# Shaping a nanobody against a dioxygenase LigA domain

The target, an extradiol ring-cleavage dioxygenase LigAB LigA subunit domain-containing protein from a Chloroflexota bacterium: MSLRALIDVTTKLMTDGEYRNLLVNDPEAALGQFNLSPGEREAVRSRDQWLLEECGLEEWTARWMTSLR

The starting nanobody, numbered sequentially along its chain: EVQLVESGGGLVQAGGSLGLSCSASGLIFSLHLMGWYRQAPGKQREFVARIYGDGSADYADTVKGRFTISRDNAKNTVYLQMNSLKPEDTAVYYCSSLDLIGGPYWGQGTLVTVSS

Predicted starting complex, target first:
């Protein structure tokens, strides 16, 4: 369940520029529709590489996510 | 099996241009976020450019205005056009596909040498 939600969020970030902007500007709105665990939600909201890797993201994918501004 | 194969590297004079290609096979989702990274001797691999599934692109500050990333979805191919090359651009250039499932994937690299 949570792994599927994390995959869905990551895929949407890779394919939808408006969604990337939404995550940066309003993380609650961007993440509220996904059944993420509390840890996954915090990792994606903060875009902290260590937290993202703890949730199972590969190192380079996590680095990319930290670059979203 | 996923394969990324770079081509187009070589020796070029400073101020010159060079085009790189990366053919992807074995991936459907790998075309979502494709990119180029590079690694100079004694340095860590660094980001150069990426192209998202929606067609938008990001560039490292050091290459903005000189490099252009593009993709041809019909050919499963990503390109990097490098203009106004500098000796500092000398590196092995790697094609990448970032993906939560099964990835990330890297090509073998193609050497670009820019002589003064």
């Amino acid at each position: 369940m949570s792994l599927r939600a994390l995959i869905d969020v990551t895929t949407k970030l890779m394919t939808d520029g408006e969604y990337r902007n939404l995550l940066v500007n309003d993380p609650e709105a961007a993440l509220g529709q996904f059944n993420l665990s509390p840890g996954e939600r915090e990792a994606v909201r903060s875009r902290d590489q260590w937290l993202l890797e703890e949730c199972g993201l590969e190192e380079w994918t996590a680095r990319w996510m930290t670059s979203l501004r | 099996e996923v394969q990324l194969v770079e081509s187009g590297g070589g020796l070029v004079q400073a101020g010159g241009s060079l085009g790189l290609s990366c053919s992807a096979s074995g991936l459907i989702f790998s075309l979502h976020l494709m990119g180029w990274y590079r690694q100079a001797p004694g340095k860590q691999r660094e980001f150069v450019a990426r192209i998202y599934g929606d067609g938008s692109a990001d560039y490292a500050d050091t290459v903005k205005g000189r490099f252009t990333i593009s993709r041809d979805n019909a050919k499963n191919t990503v390109y990097l056009q490098m203009n106004s090359l500098k000796p500092e651009d000398t590196a092995v250039y790697y094609c990448s596909s970032l993906d939560l499932i099964g990835g990330p994937y890297w090509g073998q690299g193609t050497l670009v040498t820019v002589s003064s």

The site is largely helical. The binder's CDR2 loop meets target M14, T15, G17, R20 and W64, while CDR3 covers target I7, L57, E58, W60 and W64. Binder framework residues Y37, R45 and W106 also rest against target W60.

All structures here are computed, and each outcome comes from comparing modelled interfaces rather than from measurement.

## Variant 1

Q: Do binder substitutions Y52L, L100Y and I101W improve predicted recognition of the target?

A: No, predicted recognition worsens sharply, and no reliable pose emerges. Y52 loses the ring that lies against target M14, R20 and W64, while bulky aromatics replace the aliphatic side chains at target I7. Any of the three could be responsible.

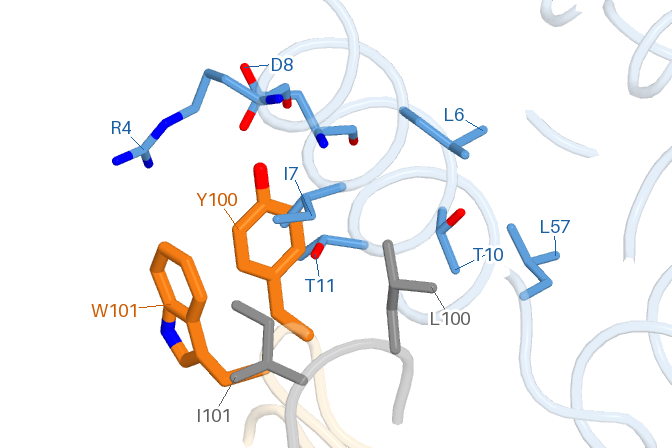
L100Y and I101W overlaid on the earlier pose near target I7, T10 and L57, with old side chains gray, new ones orange and target residues blue. Here and below, any dashes link polar atoms that lie close in one sampled model; the text follows the consensus of the predictions, so the two can differ.

## Variant 2

Q: Relative to the best design so far, is Y52F a tighter or looser predicted binder?

A: Much looser, with no dependable pose. Phenylalanine keeps the ring and drops only the hydroxyl, which suggests that the tyrosine's hydrogen bond to target W64 matters.

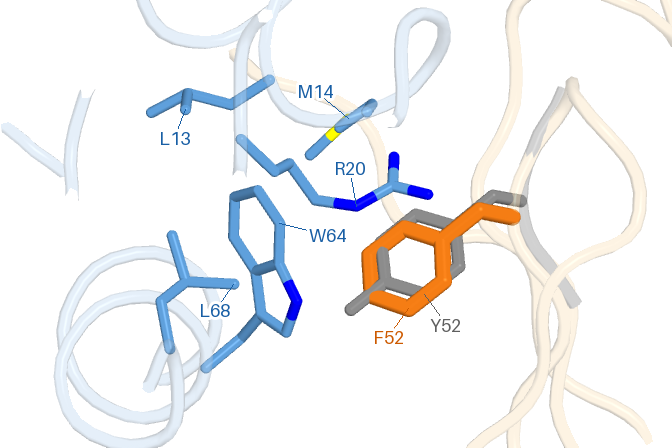
Y52F beside target M14, R20 and W64.

## Variant 3

Q: True or false: with Y52L and P104N, predicted binding falls below the best design so far.

A: True, far below, and the model cannot place the binder confidently. Besides the tyrosine, this removes a rigid CDR3 proline that rests on target E58 and W60. Their effects cannot be separated here.

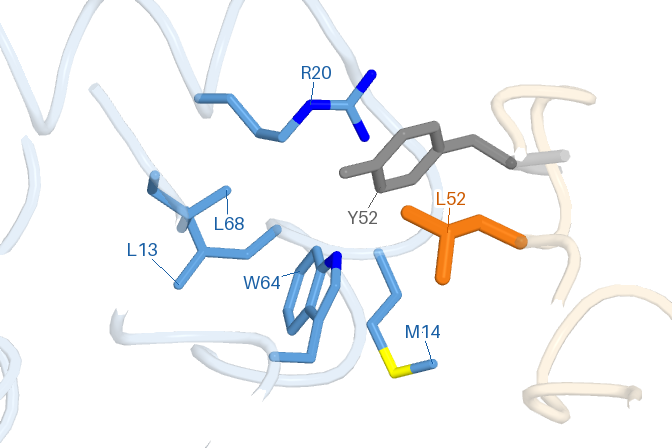
Y52L beside target M14, R20 and W64.

## Variant 4

Q: Do L98F and L100P hurt or help predicted binding?

A: They help. In CDR3, F98 keeps target W60 and trades W64 for M14 and T61. Position 100 moves from target L6, I7 and L57 to T10 and T11. An aromatic ring may suit the nonpolar patch and proline may stiffen the loop, but neither is tested alone. Both carry forward.

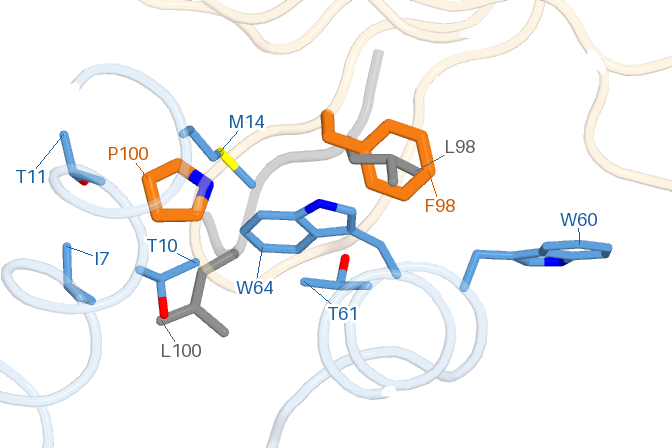
L100P and L98F among target T10, T11, M14, W60 and T61.

## Variant 5

Q: Do R50G, S56Y and P104D improve predicted recognition?

A: No, it drops steeply, leaving no credible pose. Binder R50 had contacted target W64 and S67, S56 had hydrogen-bonded to target R20, and P104 had lain on target W60. The new aspartate might also repel target E58, though the cause is unresolved.

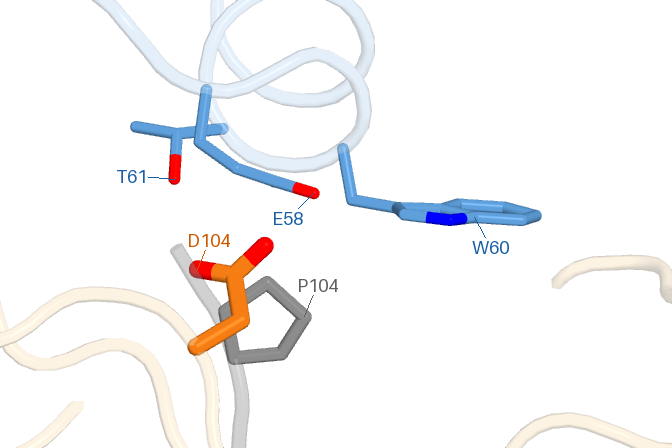
P104D overlaid on the earlier pose near target E58, W60 and T61.

## Variant 6

Q: Is P100I predicted to bind more tightly or more loosely than the best design so far?

A: Far more loosely. Isoleucine touches target I7 and T10, where proline touched T10 and T11. So small a shift explains little; the loss of proline's backbone constraint may matter more.

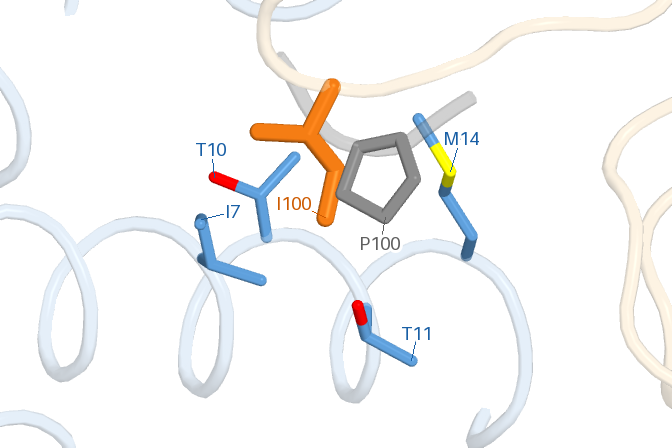
P100I near target I7, T10 and T11.

## Variant 7

Q: True or false: D54Y with F98V weakens predicted binding.

A: True, severely, and no convincing pose remains. Tyrosine cannot reproduce the salt bridge from binder D54 to target R20, and valine offers less surface to target M14, W60 and T61. Either loss could contribute.

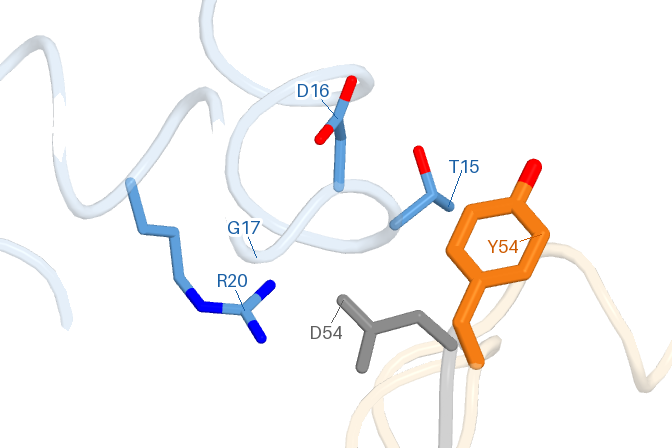
D54Y overlaid on the earlier pose near target T15, G17 and R20.

## Variant 8

Q: Do F98L and D99G hurt or help predicted binding?

A: They hurt. Leucine retains target M14, W60 and T61, and position 99 still only grazes the target. Elsewhere, binder L33 loses target M14, binder R45 loses target W60, and P100 swaps target T10 for M14. Glycine may loosen the loop, but its share is unknown.

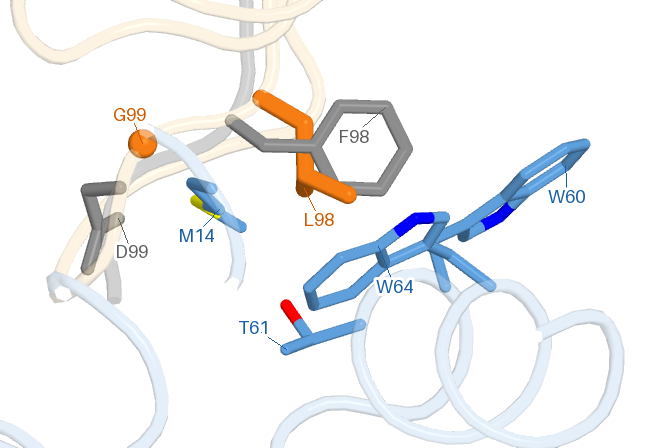
F98L and D99G near target M14, W60 and T61.

## Variant 9

Q: Do L33V, P100T and G103K improve predicted recognition?

A: No, it is much poorer, with no trustworthy pose. Valine shortens a CDR1 side chain lying on target M14 and W64, threonine removes the proline, and lysine replaces a glycine whose backbone bonds to target T61. No single culprit can be named.

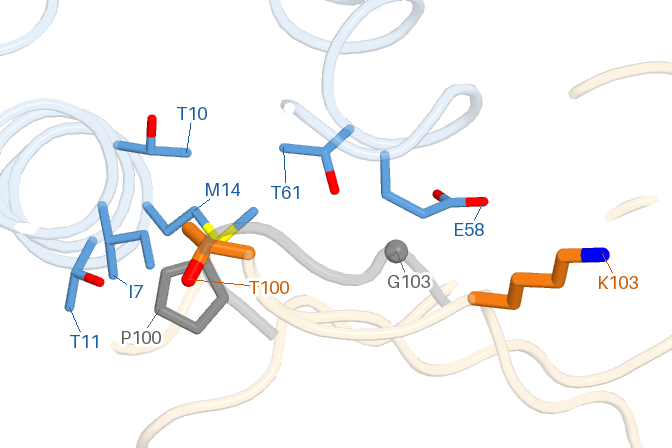
P100T and G103K near target T10, T11, E58 and T61.

## Variant 10

Q: Is D99R a tighter or looser predicted binder than the best design so far?

A: Tighter. Like the aspartate, this CDR3 arginine only brushes target M14 and T61, although binder D54 gains a hydrogen bond to the backbone of target D16. Direct contacts do not explain the gain; positive charge may suit this net acidic target. D99R carries forward.

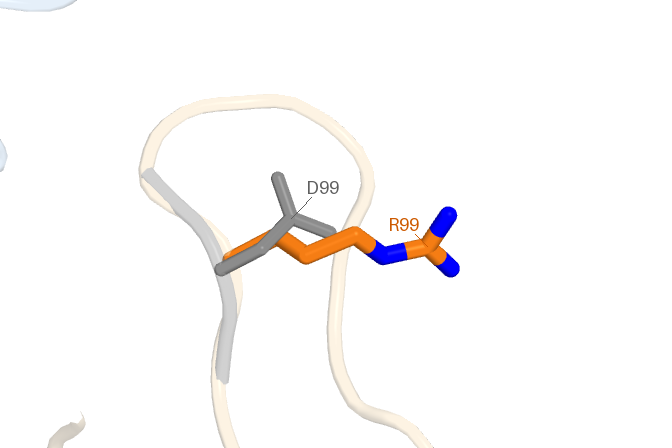
D99R, with no target residue close enough to be drawn.

## Variant 11

Q: True or false: with H32Y, predicted binding falls below the best design so far.

A: False; it is predicted to bind about as well. Neither side chain at this CDR1 position makes lasting contact with the target, which probably explains the tolerance. H32 stays.

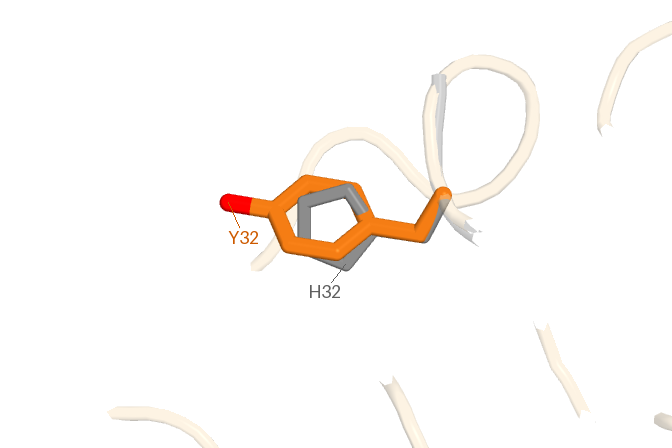
H32Y, with no target residue near enough to show.

## Variant 12

Q: Does D54H hurt or help predicted binding?

A: It hurts greatly, and the pose becomes uncertain. The aspartate pairs with target R20 and hydrogen-bonds to the backbone of target D16 and G17. Histidine is larger and lacks the negative charge, so a compact carboxylate appears important here.

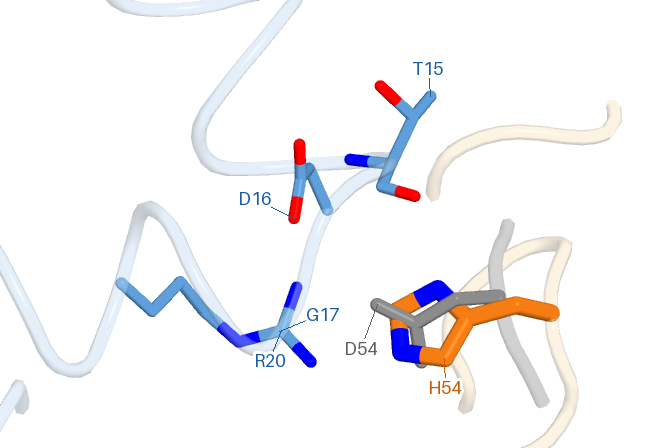
D54H overlaid on the earlier pose near target D16, G17 and R20.

## Variant 13

Q: Do Y52L and G103P improve predicted recognition?

A: No, it worsens greatly. L52 still reaches target R20 and W64 but loses M14 and the hydrogen bond to W64. P103 gives up the backbone bond to target T61 and merely skims E58. Binder R45 also loses target W60.

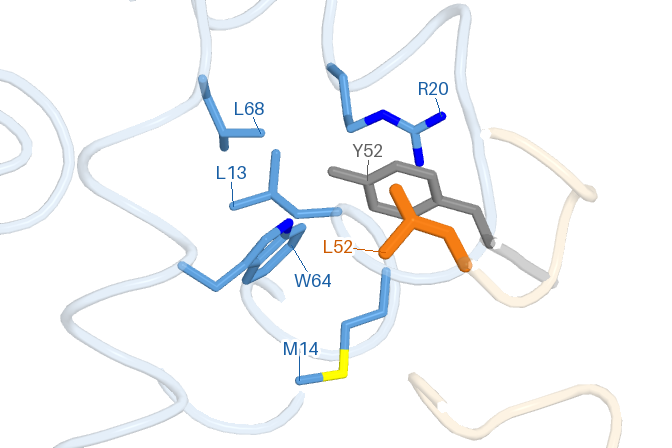
Y52L near target M14, R20 and W64.

## Variant 14

Q: Is P100L predicted to be tighter or looser than the best design so far?

A: Much looser. Proline by now lies on target I7 and T10, whereas leucine reaches only T11, and binder I101 loses target L6 and L57. As with isoleucine, the result suggests that proline holds the loop in a useful shape.

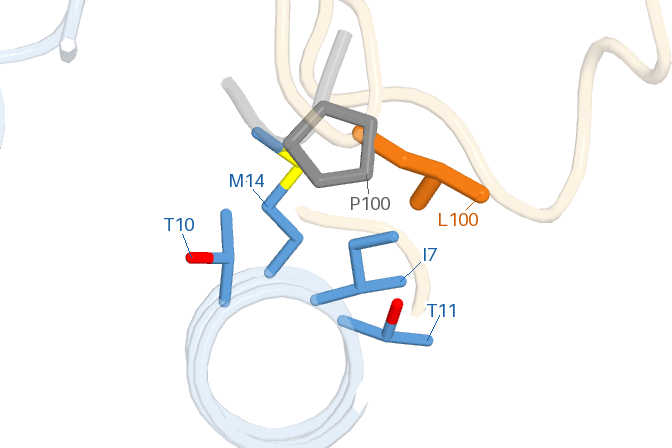
P100L near target I7, T10 and T11.

## Variant 15

Q: True or false: Y52L alone weakens predicted binding.

A: True, it is predicted to bind less well. Leucine again loses target M14 and the bond to W64, and binder S56 loses its bond to target R20. New CDR3 contacts with target E58 and T61 apparently cannot compensate. The drop is milder than with G103P added, suggesting that proline carries its own cost at 103.

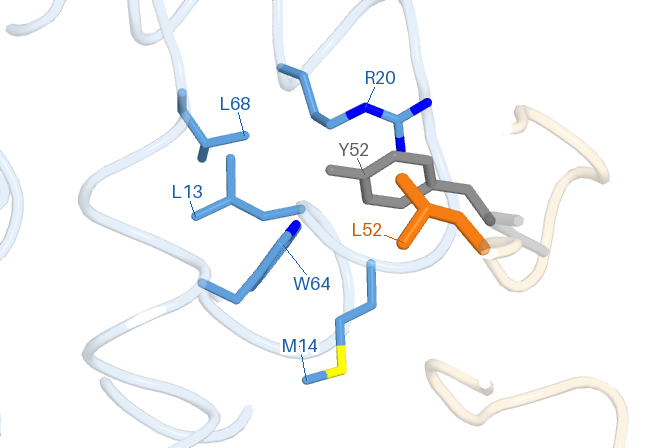
Y52L among target L13, M14, R20 and W64.

## Variant 16

Q: Do F98L, G102R and G103R hurt or help predicted binding?

A: They help. L98 settles on target W60 and W64, while both arginines only graze target E58. The backbone bonds to target T61 and E58 pass from binder G103 and I101 to R99 and P100, and binder D54 adds one to target T15. This rearrangement or the extra positive charge may be responsible, but no substitution is isolated. All three carry forward.

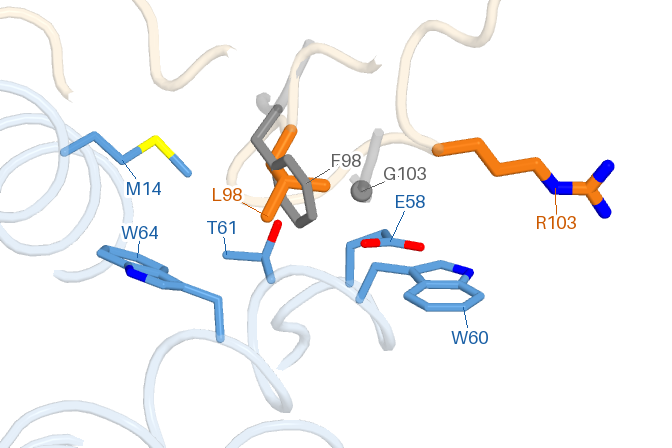
F98L and G103R near target E58, W60, T61 and W64.

## Variant 17

Q: Do Y52W, P100T and P104N improve predicted recognition?

A: No, it falls heavily, and no reliable pose is found. Tryptophan is bulkier than tyrosine and lacks its hydroxyl. CDR3 also loses two prolines, which lay on target I7, T10, E58 and W60. Each change is a plausible cause.

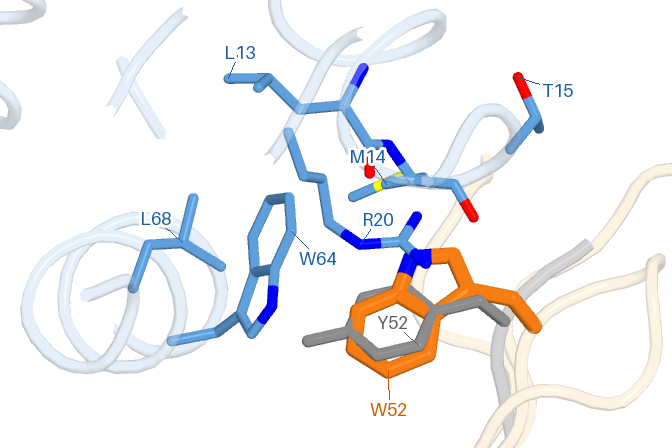
Y52W overlaid on the earlier pose near target M14, R20 and W64.

## Variant 18

Q: With S30I, L33F and R50L, is predicted binding tighter or looser than in the best design so far?

A: Looser. Position 30 loses its faint contact with target T15, F33 keeps target M14 and W64, and L50 hardly reaches W64. Binder Y52 loses target M14, while G53 and D54 lose their backbone bonds to target M14 and T15. The larger F33 may displace CDR2, though this is untested.

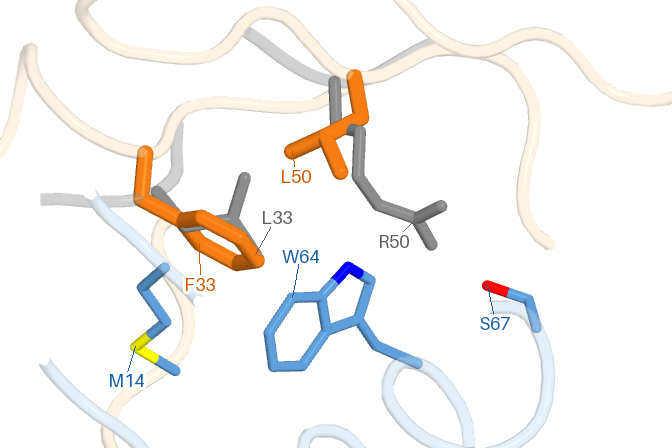
L33F and R50L near target M14, W64 and S67.

## The resulting design

Variant 16 is the best overall, with a confidently modelled interface and far better predicted binding than the start. It carries D99R, L100P, G102R and G103R, with position 98 back to leucine.

Its sequence: EVQLVESGGGLVQAGGSLGLSCSASGLIFSLHLMGWYRQAPGKQREFVARIYGDGSADYADTVKGRFTISRDNAKNTVYLQMNSLKPEDTAVYYCSSLRPIRRPYWGQGTLVTVSS

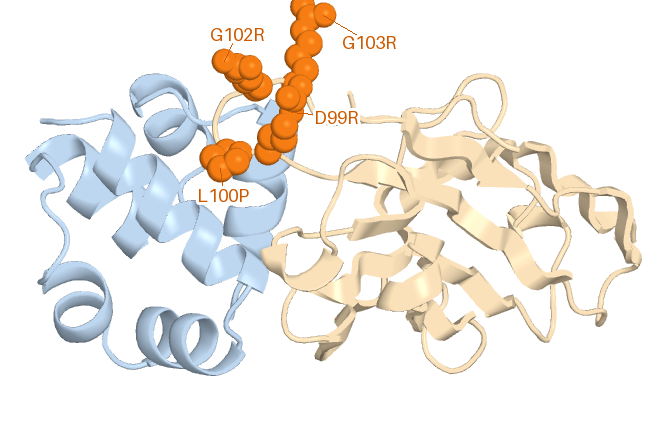
The final complex, with the target pale blue, the binder pale orange and side chains that differ from the start as orange spheres.

## What this target wants

The predictions favor nonpolar cover for target M14, W60 and W64, from binder L33, Y37, W106, P104 and leucine or phenylalanine at 98, backed by R45 and R50. In CDR2, they favor tyrosine at 52 for its ring and hydroxyl, and aspartate at 54 to pair with target R20, supported by S56 and the backbone of G53.

In CDR3, they favor proline at 100 against target I7 and T10, an aliphatic I101 beside it, and arginine at 99. Arginines at 102 and 103 are supported only as part of a combination.

The predictions argue against replacing binder Y52 or D54, against leucine or isoleucine at 100, and probably against proline at 103.